# Fitting a helical minibinder to an ArsR/SmtB regulator

The surface this binder covers is mostly helical: a leucine-rich stretch of the target, edged by polar side chains and short loops. The target is an ArsR/SmtB family metalloregulator from Thermomonosporaceae, and the binder is an 82-residue miniprotein that lays two helices against it.

Target: MQLGPQAREFLRALASEQRQQMLELFTGGIELTVGTVAERLGIAQPTASQQLALLRRGGLLVSRKHGKQVYYRIDATTVERSLIELQSYLRTCCPPADQHDSASQYPPSRSGGTVA

Starting binder: SLFEEFREILEKAIDLMLKVLKEEEKASNKSSSKKTKSKMKKVLRVLAKAIIYFLALKNGDEEEPEEALEELKEALKEIEKN

Predicted structure:
């Protein structure tokens, strides 16, 4: 079983410490503008906008326009879907050793390099 | 093996995040509790770090994972205790 494109974007979006810190601002189901995110993280607004868009592309955030402002919040539905897909992938790709050995060698992708 | 240990951590982190998301959804018509918000932050950190190391190990990355593994195990114990 291969990860679908949404689950891959989900993983890619989470593979940055800066984006992880940014996501933490949204816990509790709150909505924040780009400006508020930039202020809280001490980064330039264009940088915040770019990183928020990457989180949205990964399905971690959803945006809404209200007046001239763009608000972001956690996209709980898409996160849930991505997590369920990742969970299924782990069982297919990498079954627990104490379970069964018959499918343990689903061919993983070859390593393309030492560090991605 | 280290790979299997990170896989197990990742599965646990996924289960916890799914639970926290469900708890937050039920509270969407009410303010989230401070406990749920704090738990979500902790689970998110474990989940994200577990993803990074799991993918690195799957791809044969040369990072040193043993310290991260211990940190994640401790973080999971703390989350599950509360």

Nothing here is measured at the bench: all structures and outcomes come from computation. Each mutant carries one or more swaps in the binder and is compared with the template, the best design so far.

## 1. L21H, R45N, K58V

Problem: Binder Leu21 rests on target Val79, Arg45 forms a salt bridge with target Glu24, and Lys58 grazes target Tyr89 and Cys93. What do L21H, R45N and K58V do together?

Solution: The mutant comes out far behind in the prediction, with no reliable bound arrangement to inspect. Giving up both a nonpolar contact and a charge pair may be responsible.

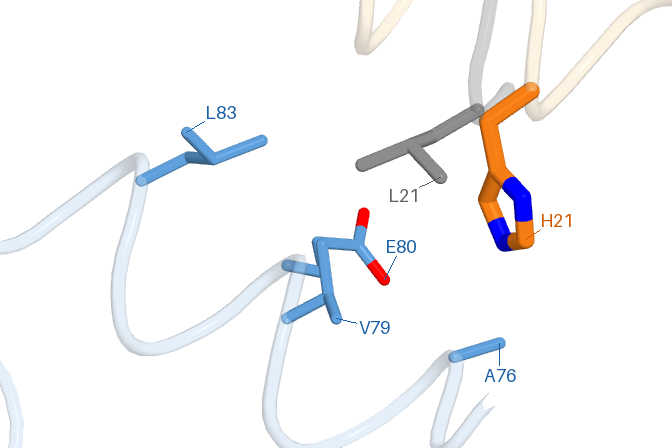
L21H near target Val79 and Glu80, with the old side chain gray, the new one orange and target residues blue. Here and below, any dashes link polar atoms that lie close in one sampled model; a bond that most other predictions lack is treated as absent in the text.

## 2. E4L, E11Y, L21F

Problem: Binder Glu4 has no lasting contact, Glu11 brushes target Gln87, Leu90 and Arg91, and Leu21 meets target Val79. How do E4L, E11Y and L21F fare?

Solution: They are expected to reduce affinity. Tyr11 settles against those same target residues and hydrogen-bonds to Arg91, while Phe21 adds target Ala76. However, binder Glu24 loosens from target Gly28 and binder Leu47 leaves target Leu83, so the rings may fit at their neighbors' expense.

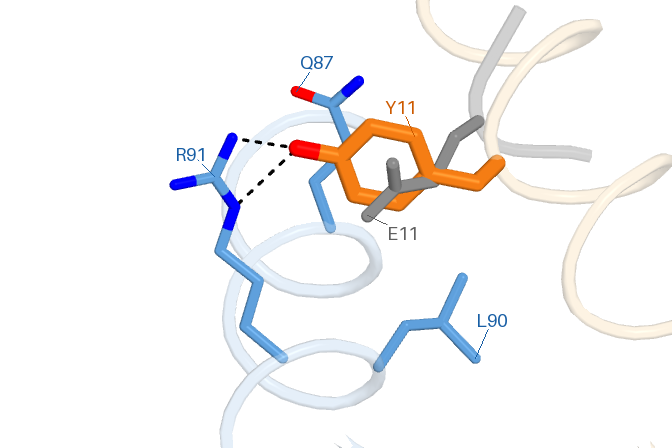
E11Y beside target Gln87, Leu90 and Arg91.

## 3. E4D, E11Y, L18V

Problem: Binder Leu18 lies across target Glu80, Leu83 and Ile84, whereas Glu4 is free and Glu11 only skims the target. What follows from E4D, E11Y and L18V?

Solution: A large drop in affinity is predicted. Tyr11 again lies against the target, but Val18 no longer reaches target Ile84. Valine is shorter than leucine and less suited to a helix, making it a plausible culprit, though it is not tested alone.

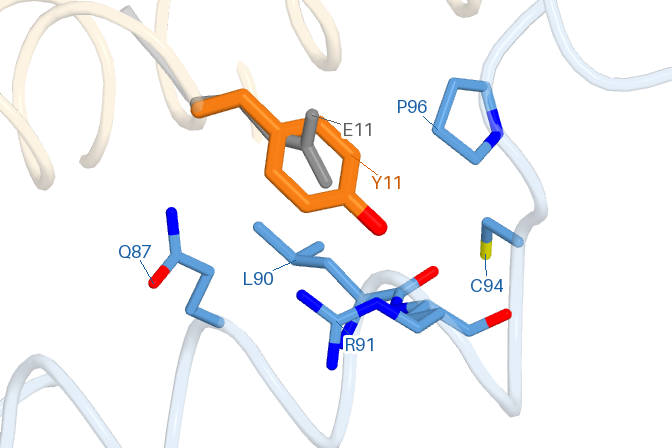
E11Y with target Gln87, Leu90, Arg91, Cys94 and Pro96.

## 4. E24Q

Problem: Binder Glu24 hydrogen-bonds to the backbone of target Gly28 and Gly29. Does removing its charge with E24Q matter?

Solution: The prediction is about level, so the starting design remains the template. Gln24 keeps the bond to target Gly28 and loses the one to Gly29. This loop apparently does not need an acidic partner.

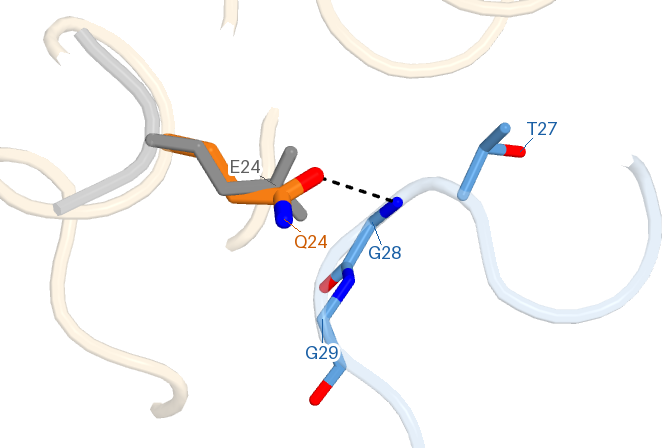
E24Q at the target loop of Thr27, Gly28 and Gly29.

## 5. I14W, L21M, F54W

Problem: Binder Ile14 sits among target Leu83, Leu86 and Gln87, Leu21 touches target Val79, and Phe54 covers target Leu90 and Cys94. What is the effect of I14W, L21M and F54W?

Solution: In the prediction this mutant falls far behind, and no trustworthy complex emerges. Tryptophans may be too bulky for sites that are already filled.

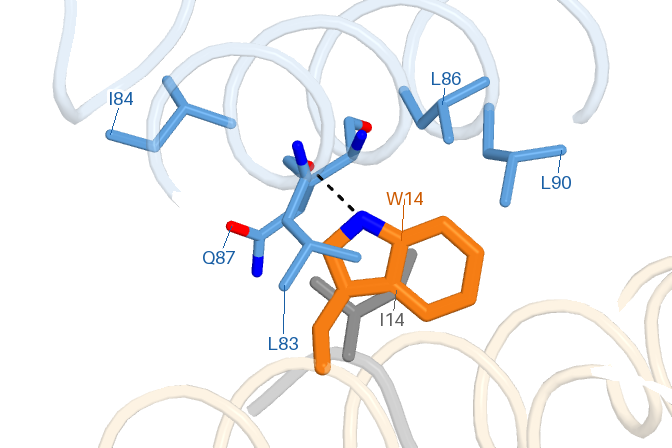
I14W near target Leu83, Leu86, Gln87 and Leu90.

## 6. L44E

Problem: Binder Leu44 leans on target Leu23 and Glu24. How does L44E change things?

Solution: This swap alone is expected to reduce affinity sharply. Glu44 still touches target Leu23 but no longer target Glu24. A carboxylate is costly to bury against a leucine, and the neighboring acid probably repels it.

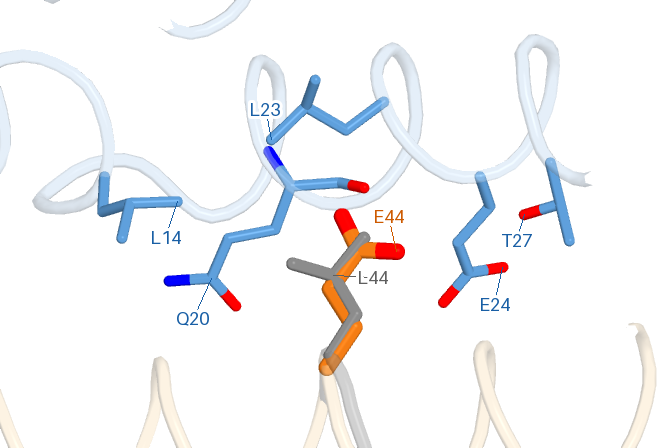
L44E beside target Gln20, Leu23 and Glu24.

## 7. E11A, E24Q, K37N

Problem: Binder Glu11 skims target Gln87, Leu90 and Arg91, Glu24 bonds to the target's glycine loop, and Lys37 lies on target Thr27 and Gly28. Where do E11A, E24Q and K37N lead?

Solution: The mutant comes out ahead in the prediction, and all three swaps enter the template. Ala11 just grazes target Leu90, Gln24 and Asn37 rest on target Gly28, and binder Leu21 picks up target Glu80. These contacts do not clearly explain the gain. E24Q was neutral alone, which points to the other swaps or to the combination.

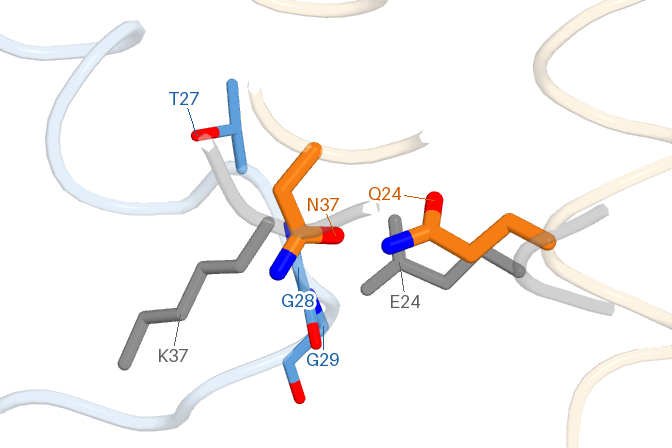
E24Q and K37N beside target Thr27, Gly28 and Gly29.

## 8. K41F

Problem: Binder Lys41 lies along target Glu24 and Thr27. What happens with K41F?

Solution: Affinity is expected to fall. Phe41 adds target Leu23 and Phe26, but the binder shifts, taking its Met40 off target Thr27 and its Leu44 off target Leu23. The ring seems to displace useful packing, and it also removes a positive charge near an acid.

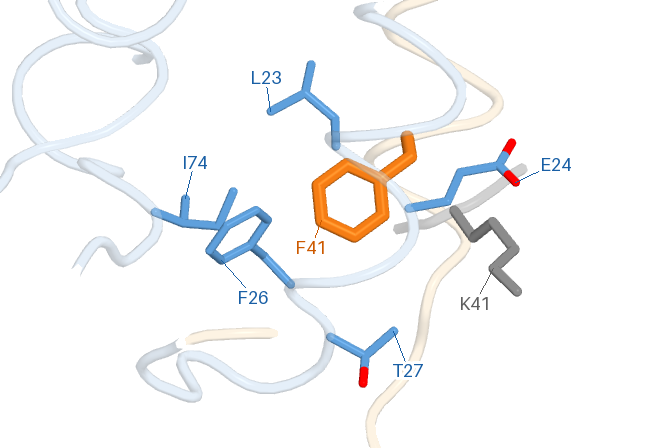
K41F among target Leu23, Glu24, Phe26 and Thr27.

## 9. E8I

Problem: Binder Glu8 makes no lasting contact with the target. What does E8I bring?

Solution: Predicted affinity is essentially unchanged, and the swap is not kept. Ile8 finds no stable partner either, so its nonpolar surface probably goes unused.

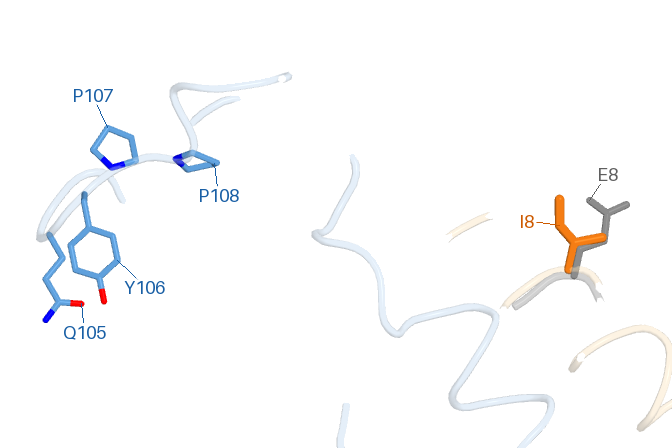
E8I with target Gln105, Tyr106, Pro107 and Pro108.

## 10. A11L

Problem: Binder Ala11 is only just in touch with target Leu90. How does A11L compare?

Solution: It is expected to enhance affinity, and Leu11 joins the template. The leucine nestles against target Gln87, Leu90 and Arg91, while binder Arg7 gains a hydrogen bond to the backbone of target Leu90. Leucine likely fills space that alanine leaves open. Tyrosine reached the same spot in mutants that fell behind, but its companion swaps prevent a fair comparison.

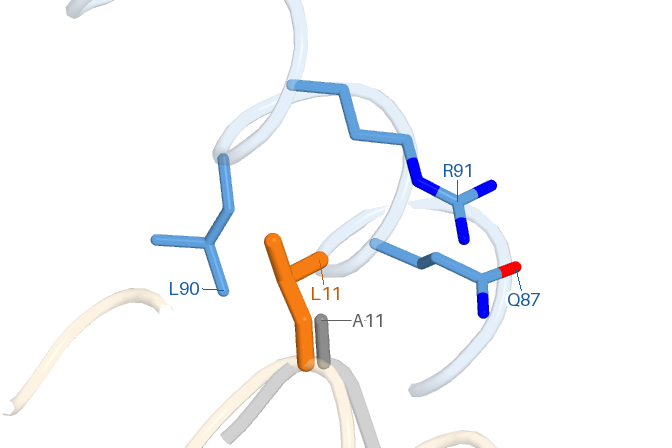
A11L against target Gln87, Leu90 and Arg91.

## 11. F3W, L44Q, K58Q

Problem: Binder Phe3 rests on target Cys94, Leu44 on target Leu23 and Glu24, and Lys58 brushes target Met1 and Tyr89. What comes of F3W, L44Q and K58Q?

Solution: The prediction puts this mutant far behind. Trp3 moves to target Cys93 and Pro96, Gln44 hydrogen-bonds to the backbone of target Gln20, and Gln58 bonds to target Tyr89. Taken with L44E, this suggests that position 44 needs a nonpolar side chain, although the other swaps may contribute.

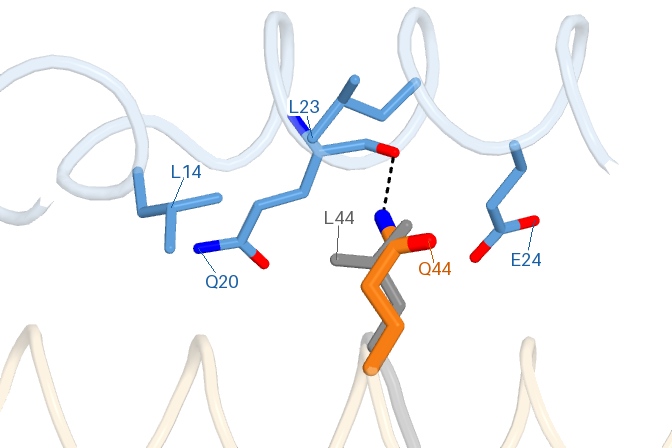
L44Q near target Gln20, Leu23 and Glu24.

## 12. E25R

Problem: Binder Glu25 has no regular partner on the target. What does reversing its charge with E25R do?

Solution: The mutant ties with the template in the prediction and is set aside. Arg25 does form a salt bridge with target Glu80, but an exposed ion pair competes with water and may yield little.

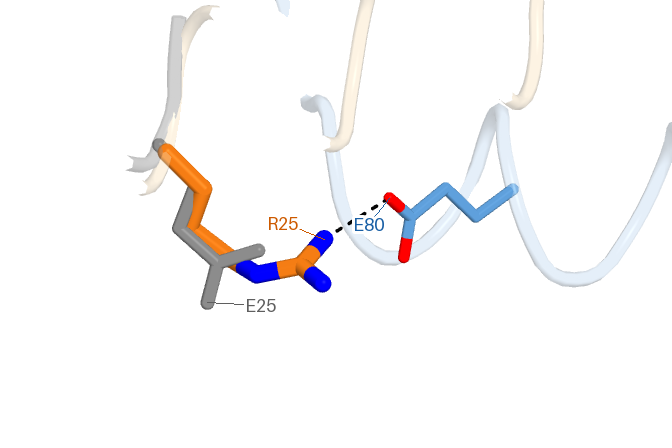
E25R beside target Glu80.

## 13. I14V, L18R, S32D

Problem: Binder Ile14 contacts target Leu83, Leu86 and Gln87, Leu18 spans target Glu80, Leu83 and Ile84, and Ser32 is free. How do I14V, L18R and S32D play out?

Solution: Little change in affinity is expected, and the template stands. Val14 keeps isoleucine's partners, and Asp32 has none. Arg18 preserves leucine's packing, presumably through its long hydrocarbon stem, and adds a salt bridge to target Glu80 and a hydrogen bond to target Gln87. Gains and losses could be cancelling.

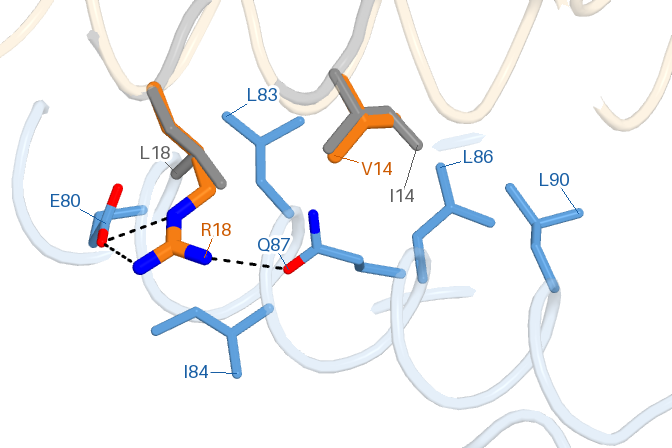
L18R and I14V along target Glu80, Leu83, Ile84, Leu86 and Gln87.

## 14. L18N

Problem: Binder Leu18 covers target Glu80, Leu83 and Ile84. What about L18N on its own?

Solution: Predicted affinity drops steeply. Asn18 hardly reaches any of those residues. Together with the valine and arginine mutants, this suggests that the site needs enough hydrocarbon reach to cover the patch.

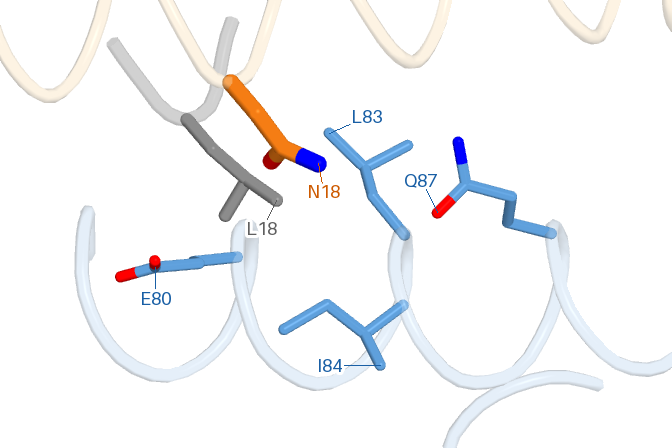
L18N facing target Glu80, Leu83 and Ile84.

## 15. R45K, I52V, F54V

Problem: Binder Arg45 lies on target Gln20 and pairs with target Glu24, Ile52 touches target Ala15 and Ser16, and Phe54 meets target Leu90. What results from R45K, I52V and F54V?

Solution: The mutant comes out behind in the prediction. Lys45 loses the salt bridge, Val52 loses steady contact, and Val54 merely brushes target Leu90. Each smaller side chain gives something up, so the cost may be shared.

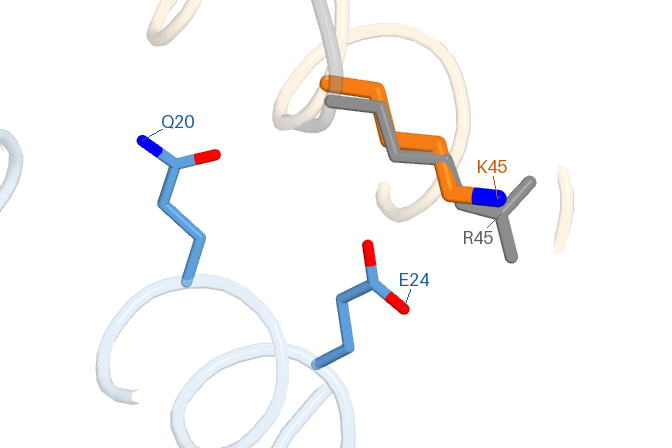
R45K beside target Gln20 and Glu24.

## 16. M40F

Problem: Binder Met40 sits against target Thr27. Does M40F make a difference?

Solution: The prediction hardly moves, so methionine stays. Phe40 also reaches target Ile74, while binder Leu21 slips off target Glu80. There appears to be room for a ring, but no net reward.

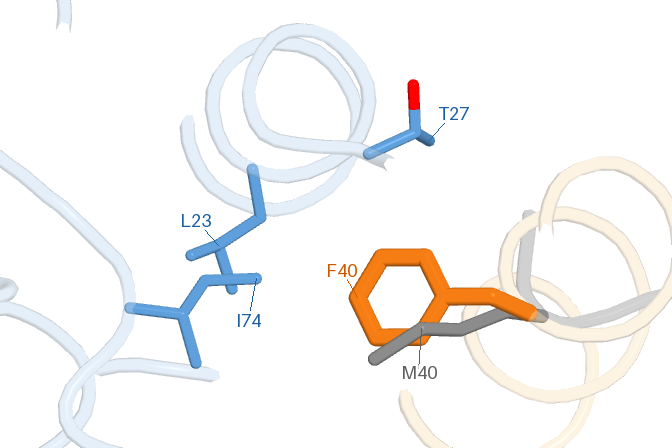
M40F near target Leu23, Thr27 and Ile74.

## 17. L47F, I52L, K58R

Problem: Binder Leu47 touches target Leu14, Ile52 meets target Ala15 and Ser16, and Lys58 skims target Met1 and Tyr89. How do L47F, I52L and K58R compare with the template?

Solution: Together they are expected to reduce affinity. Phe47 adds target Phe10 and Leu83, Leu52 trades target Ser16 for Gln20, and Arg58 remains marginal. Binder Leu21, Asn37 and Lys41 all give up packing, perhaps because the new shapes nudge the helices.

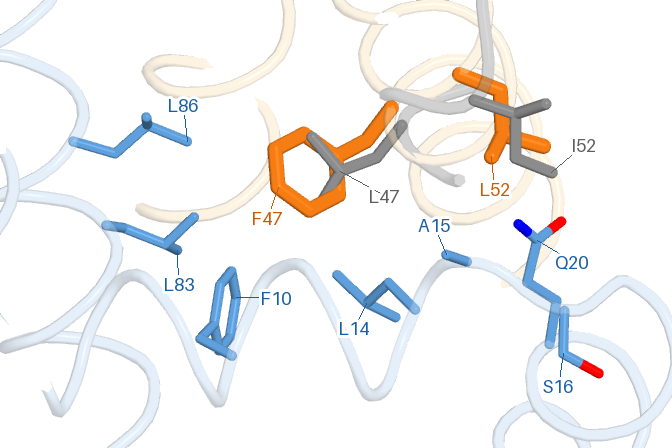
I52L and L47F with target Phe10, Leu14, Ala15, Ser16, Gln20 and Leu83.

## 18. E4I, I14F, M40L

Problem: Binder Glu4 grazes target Pro96 and Ala97, Ile14 sits on target Leu83, Leu86 and Gln87, and Met40 meets target Thr27. What do E4I, I14F and M40L produce?

Solution: This mutant trails far behind in the prediction. Ile4 rests on target Ala97, Leu40 keeps target Thr27, and Phe14 extends to target Leu90, but binder Leu21 and Ile52 each lose a contact. Crowding at position 14 would fit the tryptophan and valine mutants too, though none isolates that position.

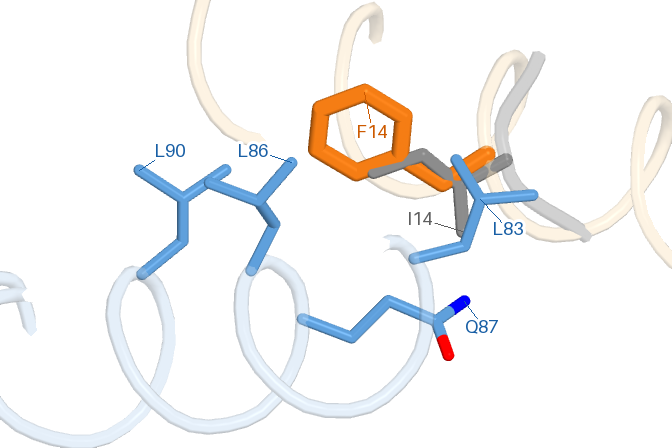
I14F among target Leu83, Leu86, Gln87 and Leu90.

## The resulting design

The best design is mutant 10, which differs from the start by E11L, E24Q and K37N. It comes out far ahead of the start in the prediction, with a confidently modelled interface.

Final binder: SLFEEFREILLKAIDLMLKVLKEQEKASNKSSSKKTNSKMKKVLRVLAKAIIYFLALKNGDEEEPEEALEELKEALKEIEKN

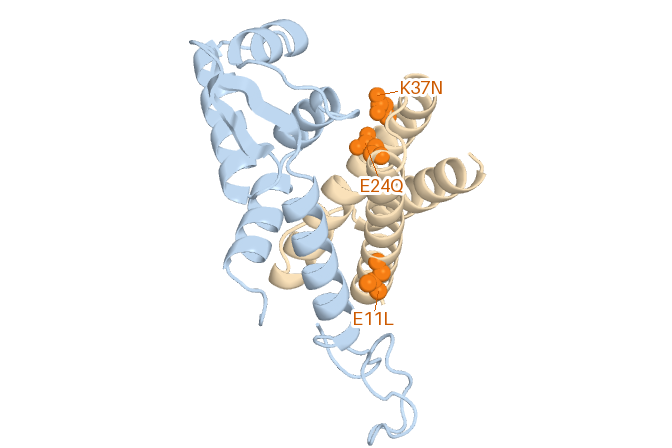
The whole final complex, with the target pale blue, the binder pale orange and the changed side chains as orange spheres.

## What this target wants

Along the binder's first helix, the predictions favor aliphatic side chains covering the target from Glu80 to Arg91. Leucine at binder position 11 is the clearest single gain. Position 18 needs leucine's reach, which arginine may also supply, and position 14 seems to suit compact isoleucine or valine. Binder Phe3 and Arg7 hold the end near target Cys94.

On the second helix, the predictions favor nonpolar Leu44 against target Leu23, flanked by Lys41 and Arg45 near target Glu24. Binder Leu47, Ile51, Ile52 and Phe54 continue the packing and are best left as they are on this evidence. Neutral amides at binder positions 24 and 37 are compatible with the target's glycine loop.

The predictions argue against an acid at binder position 44, a short polar residue at 18, phenylalanine at 41 and, less certainly, large rings at 14. Extra contacts alone are a poor guide: the computed gains come with swaps that leave the surrounding packing largely in place.